Client: A tryptophan sits in one of the helices at this site, on the core-binding (CB) domain-containing protein from Heliorestis acidaminivorans. My binder is a nanobody, and both chains are numbered sequentially.

Target: MKKLSVTYDSWESAMEDFLFQKESENLRPRTIEDYRSHISRFFRNHPEAFSGSKQALTTAVKEHFSGTKSNNYFNGKLRTLSPFFRWLHSQGVIPCNPLENIKGKKQTNRIVELSTETLKELLQ

Starting nanobody: QVQLQESGGGSVQAGGSLTLSCAASGYTNRLLLMGWFRQAPGKENEGVAAIVRRSGVTTYADSVKGRFTISRDNAKDTVYLRMNSLKPEDTAIYYCASTNRLVFDWDDIDYWGQGTQVTVSS

The predicted pose of the binder on its target:
Amino acid sequence: MKKLSVTYDSWESAMEDFLFQKESENLRPRTIEDYRSHISRFFRNHPEAFSGSKQALTTAVKEHFSGTKSNNYFNGKLRTLSPFFRWLHSQGVIPCNPLENIKGKKQTNRIVELSTETLKELLQ
Amino acid sequence: QVQLQESGGGSVQAGGSLTLSCAASGYTNRLLLMGWFRQAPGKENEGVAAIVRRSGVTTYADSVKGRFTISRDNAKDTVYLRMNSLKPEDTAIYYCASTNRLVFDWDDIDYWGQGTQVTVSS
């Protein structure tokens, strides 16, 4: 074997290496903290997902996303976790990209309907 | 551009020690993995050791585990290879290398040093 591969004992080390790479892309400090916050929350709630089987990883991801009621929060998780899992998979650290086919949810805008009375006043 | 400069090679008797240094200069903020390959005359190249600069996670070839230690000083953008208990079969040209991947593969390296000779006499 002419090549060496890195293996991680902890998700924290992998996250810090990922964030180091992301810092080189001129991202804002707030964006880096968003990555750190979402990645940390996922693995603190699902610690076995990092070193577990493909099924353990995919189950943890499904559980993490299934309870999210806010579309904005869902999309925030997806925006941060998806690049991390893609990077991990591309580097051979995890057995699959568990978010590869997950799409963002449509953001629900609050629509304020003007009352008939308000419309009559404006048209006056 | 990144430039890698090795130093610390030389001749030593078997059982001795040497420390190699590799200093990176230029646009170094994307250098994820740094380490050494070696190549002896008539032999295939071999990855020796590598370290992830941010986290400090290391990997070693089986042939050097327990004898070689890789470390880094990120303030100087430098990695070190401390080679102890050297054997004649460690004789080779040692090349510093870096990549933005977590696999240290001779065929997929982004930047190479010029090489430094290590000679271990019986």

Consultant: That is the target's Trp87, which the binder's CDR3 touches. Every structure and outcome here is computed rather than measured. Each swap is made on the best design so far, which I call the reference.

Client: Is R53N an upgrade?

Consultant: Yes, a predicted upgrade, and it becomes the reference. In CDR2, Arg53 only grazes the target's Phe20, whereas Asn53 rests against it. The shorter, neutral side chain probably fits more easily beside the ring.

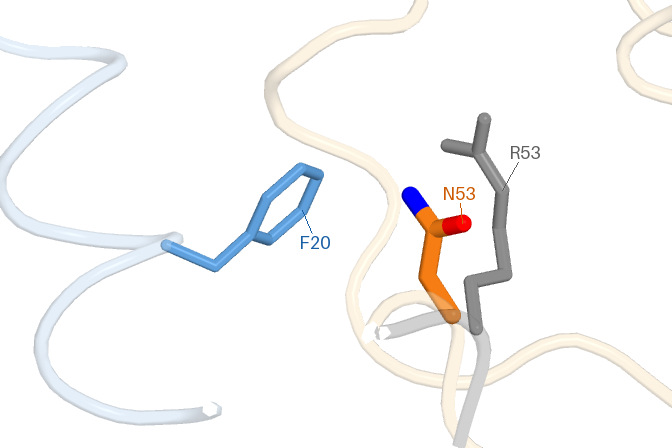
R53N beside Phe20, with the old side chain gray, the new one orange and the target blue, as in all close-ups. Dashes in these pictures mark polar contacts in a single prediction; only those that persist from model to model count as bonds in the text.

Client: How would S55R change engagement with the target?

Consultant: It is predicted to weaken it sharply. Ser55 in CDR2 lies against the target's Ser13 and hydrogen-bonds to Asp17 through both side chain and backbone. With arginine, no reliable pose emerges. Despite the attractive charge, it is probably too bulky.

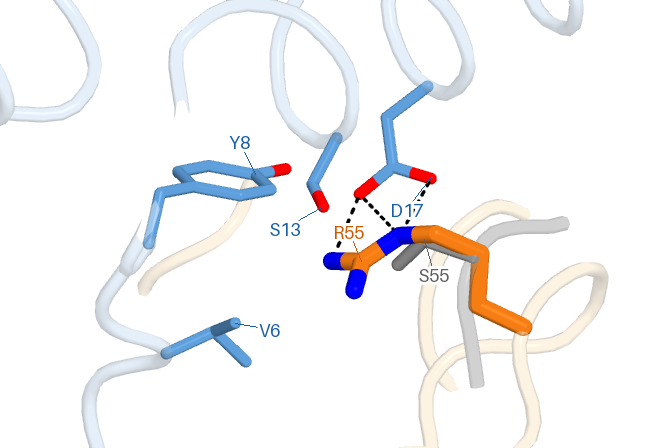
S55R with the target's Val6, Tyr8, Ser13 and Asp17.

Client: Where does V52P land relative to the reference?

Consultant: Far below it in predicted binding. Val52 in CDR2 sits against the target's Val6 and Asp17, while the proline design has no dependable placement. Proline restricts the backbone and lacks an amide hydrogen, so it may distort the loop.

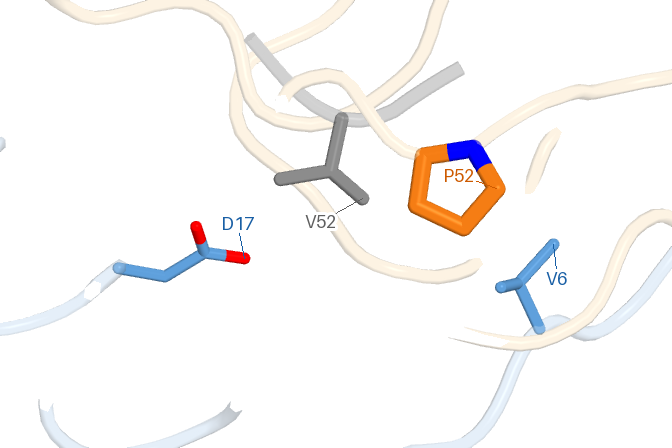
V52P with the target's Val6 and Asp17.

Client: I'm deciding whether to order L32F. Does it bind better or worse?

Consultant: Much worse, by prediction. Leu32 in CDR1 leans on the target's Gln21, and phenylalanine leaves the complex uncertain. A rigid ring may be too large against this helix.

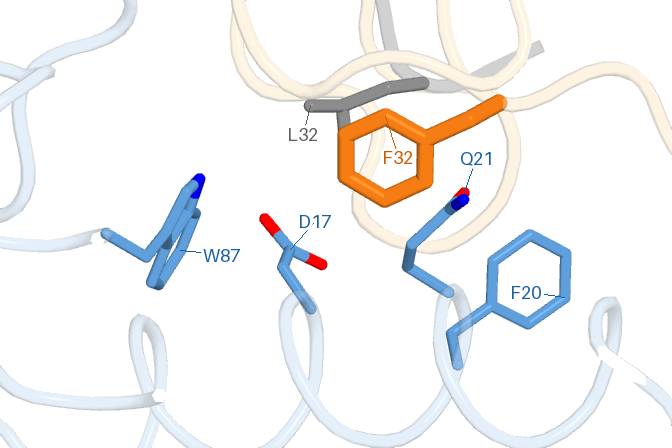
L32F with the target's Asp17, Phe20, Gln21 and Trp87.

Client: Where does L33I stand?

Consultant: Behind the reference in the predictions. Leu33 in CDR1 contacts the target's Val6, which isoleucine hardly reaches. The binder gains contacts with Ser24 and Phe20 through CDR1, but loses those from Gly47 to Lys2, Asn53 to Phe20 and Arg54 to Glu23. Branching nearer the backbone may shift the whole fit.

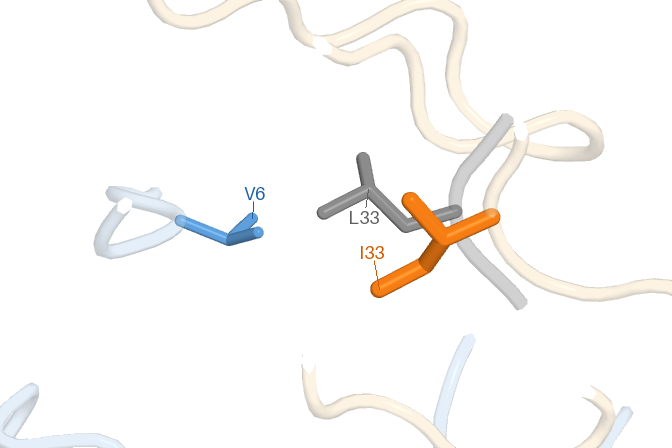
L33I with the target's Val6.

Client: Is L102M an upgrade?

Consultant: No, a large predicted downgrade. Leu102 in CDR3 nestles among the target's Val6, Tyr8, Trp87 and Gln91, and its backbone hydrogen-bonds to Val6 and Gln91. Methionine yields no trustworthy pose, suggesting that this pocket needs leucine's branched shape as well as its hydrophobicity.

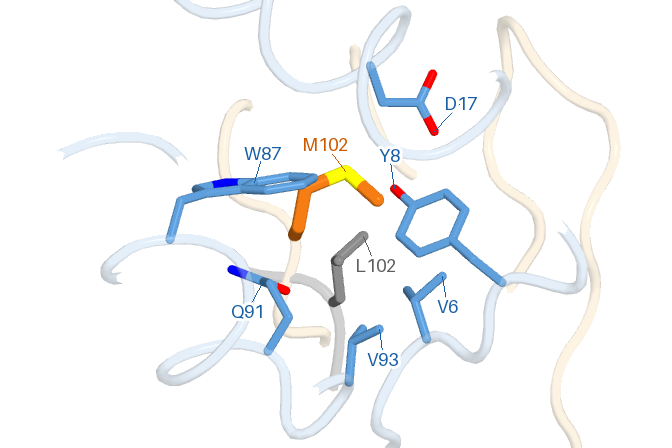
L102M with the target's Val6, Tyr8, Asp17, Trp87, Gln91 and Val93.

Client: How would S55N change engagement?

Consultant: It greatly weakens modelled engagement. Serine's contacts with the target's Ser13 and Asp17 give way to an unresolved pose. Asparagine can donate hydrogen bonds, but like arginine it is larger than serine, so space seems to be the limit.

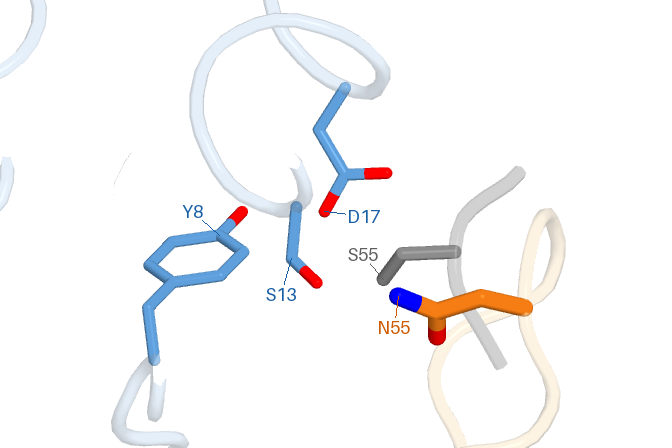
S55N with the target's Tyr8, Ser13 and Asp17.

Client: Where does R101L land?

Consultant: Below the reference, as computed. Arg101 in CDR3 brushes the target's Ser90 and Gln91, and leucine brushes only Gln91. Such faint contacts explain little, though a long polar side chain may suit this polar end of the helix.

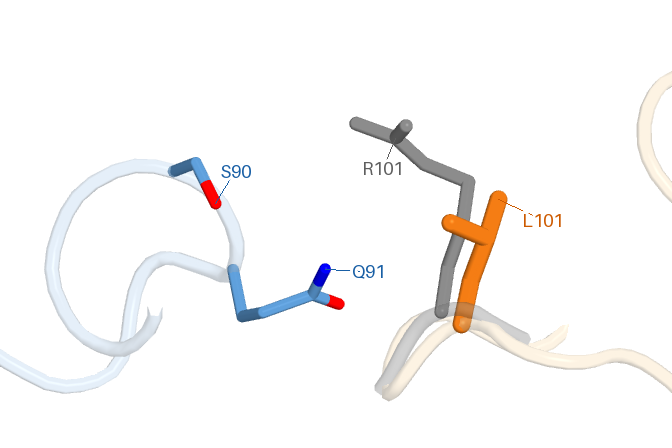
R101L with the target's Ser90 and Gln91.

Client: If I order N100L, should I expect better or worse binding?

Consultant: Worse; predicted binding drops. Asn100 in CDR3 lightly touches the target's Gln21 and Gln91, while leucine makes no lasting contact. Backbone bonds rearrange around the target's Met1 and Lys2, and the binder's Leu32 gains Phe20, but Asn53 loses Phe20 and Arg54 loses Glu16. Asparagine may help hold the loop in shape.

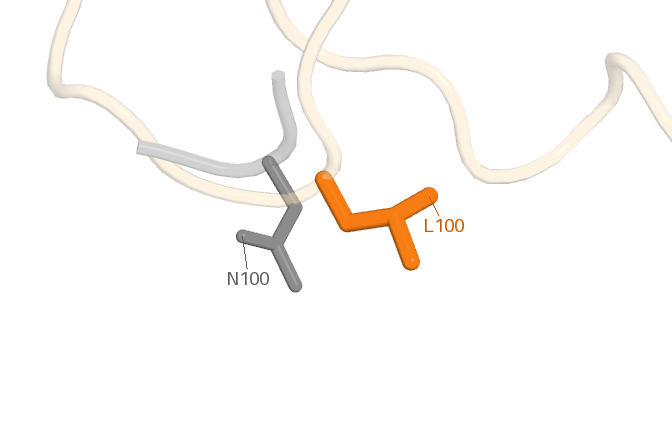
N100L, with the old binder laid onto the new pose and no target residue close enough to draw.

Client: Where does V103M stand?

Consultant: Level with the reference in predicted binding, so valine stays. Val103 in CDR3 lies on the target's Lys3, and methionine reaches Ser5 as well. The extra contact brings no evident benefit.

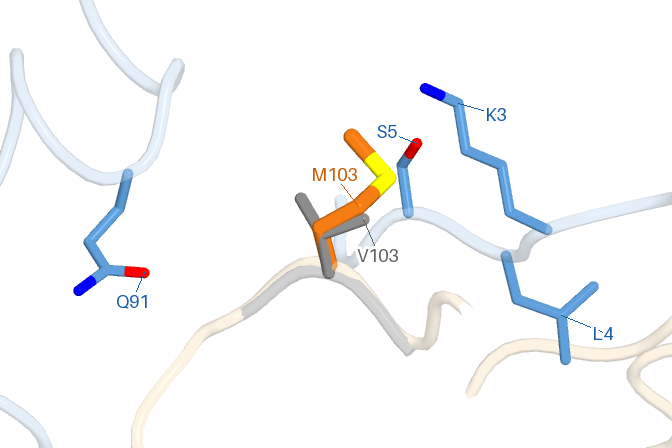
V103M with the target's Lys3, Leu4, Ser5 and Gln91.

Client: Is R101G an upgrade?

Consultant: No, a steep predicted downgrade. Arginine's light touch on the target's Ser90 and Gln91 is replaced by no convincing pose at all. Since leucine costs less, having a side chain may matter here, perhaps because glycine loosens the backbone beside the binder's Leu102.

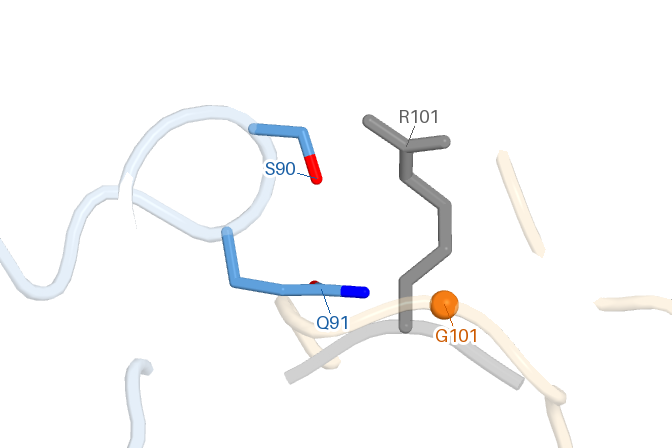
R101G, laid onto the earlier design's pose, with the target's Ser90 and Gln91.

Client: How would L31S change engagement?

Consultant: It weakens it in the model. Leucine and serine at this CDR1 position both just skim the target's Phe20, and the binder's Arg30 gains contact with that ring. The contacts don't account for the decline.

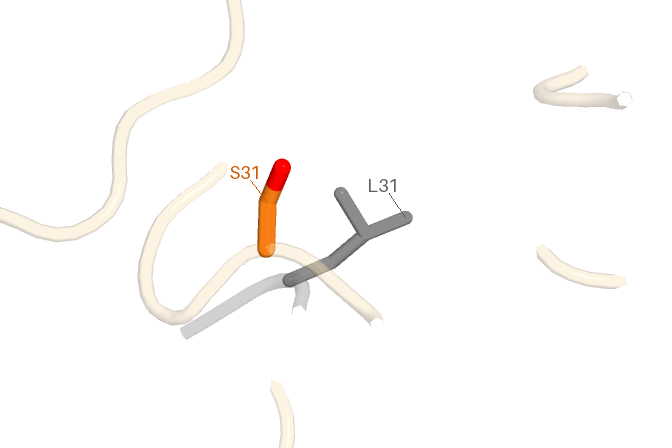
L31S, with no target residue close enough to draw.

Client: Where does N53V land?

Consultant: Far below the reference, by prediction. Asn53 rests on the target's Phe20, but valine gives no credible pose. Both arginine and asparagine are polar and unbranched next to the backbone, so valine's early branching or lack of polarity may upset CDR2.

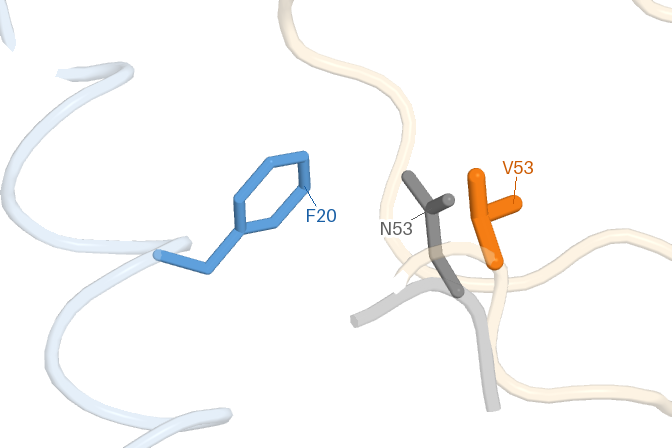
N53V with the target's Phe20.

Client: I'm weighing an order for F104L. Better or worse?

Consultant: Better; predicted binding improves, and this design becomes the reference. Either residue at this CDR3 position contacts the target's Leu4 and pairs with its backbone. With leucine, the binder's Asn45 reaches Met1, Val103 reaches Ser5 and the Asn100 backbone bonds to Gln91, though Leu33 loses Val6. The smaller side chain may let CDR3 settle more snugly.

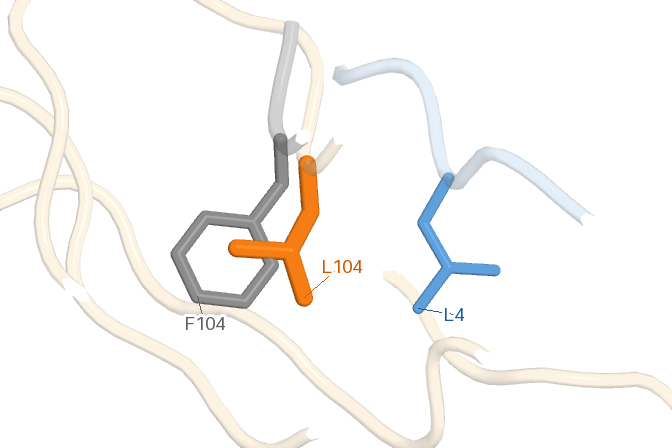
F104L with the target's Leu4.

Client: Where does R54G stand?

Consultant: Ahead of the reference in predicted binding, so it is kept. Arg54 in CDR2 lies across the target's Glu16, Asp17 and Phe20 and forms a salt bridge with Glu23. Glycine trades these for a backbone hydrogen bond to Asp17. The binder's Leu32 also gains Asp17, while Val57 loses Val6. Shedding bulk may let the loop seat better, outweighing the salt bridge.

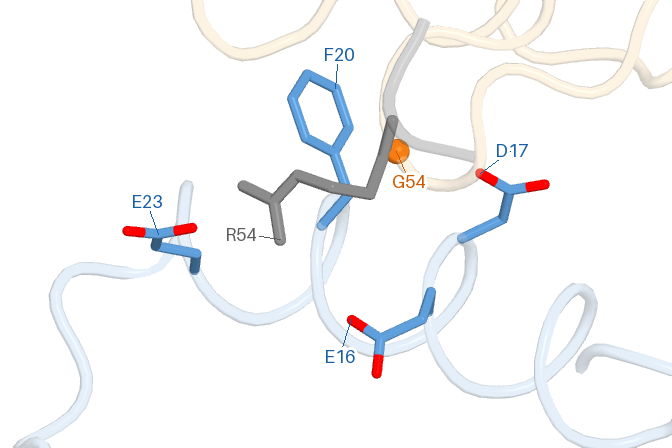
R54G with the target's Glu16, Asp17, Phe20 and Glu23.

Client: Which design is best overall?

Consultant: R53N+R54G+F104L. It is predicted to bind far better than the starting design, with a confidently modelled interface.

Final nanobody: QVQLQESGGGSVQAGGSLTLSCAASGYTNRLLLMGWFRQAPGKENEGVAAIVNGSGVTTYADSVKGRFTISRDNAKDTVYLRMNSLKPEDTAIYYCASTNRLVLDWDDIDYWGQGTQVTVSS

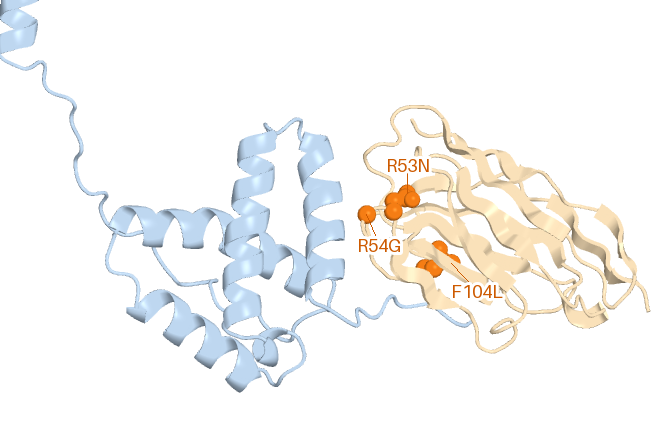
The final complex, with the target pale blue, the binder pale orange and side chains that differ from the start as orange spheres.

Client: What does this target want from a binder?

Consultant: The predictions favor a CDR3 that pairs backbone to backbone with the target's Leu4 and Val6. They favor leucine at binder position 102, in the pocket by Trp87, and leucine over phenylalanine at 104. Around the target's Asp17 and Phe20, they favor a compact CDR2 of Val52, Asn53, Gly54 and Ser55, hydrogen-bonded to Asp17. The binder's leucines at 31 to 33 and polar Asn100 and Arg101 are worth keeping, while 103 accepts valine or methionine.

The predictions argue most strongly against extra bulk at binder positions 32 and 55, proline at 52, valine at 53, glycine at 101 and methionine at 102. Here, fit appears to count for more than added charge or hydrophobic surface.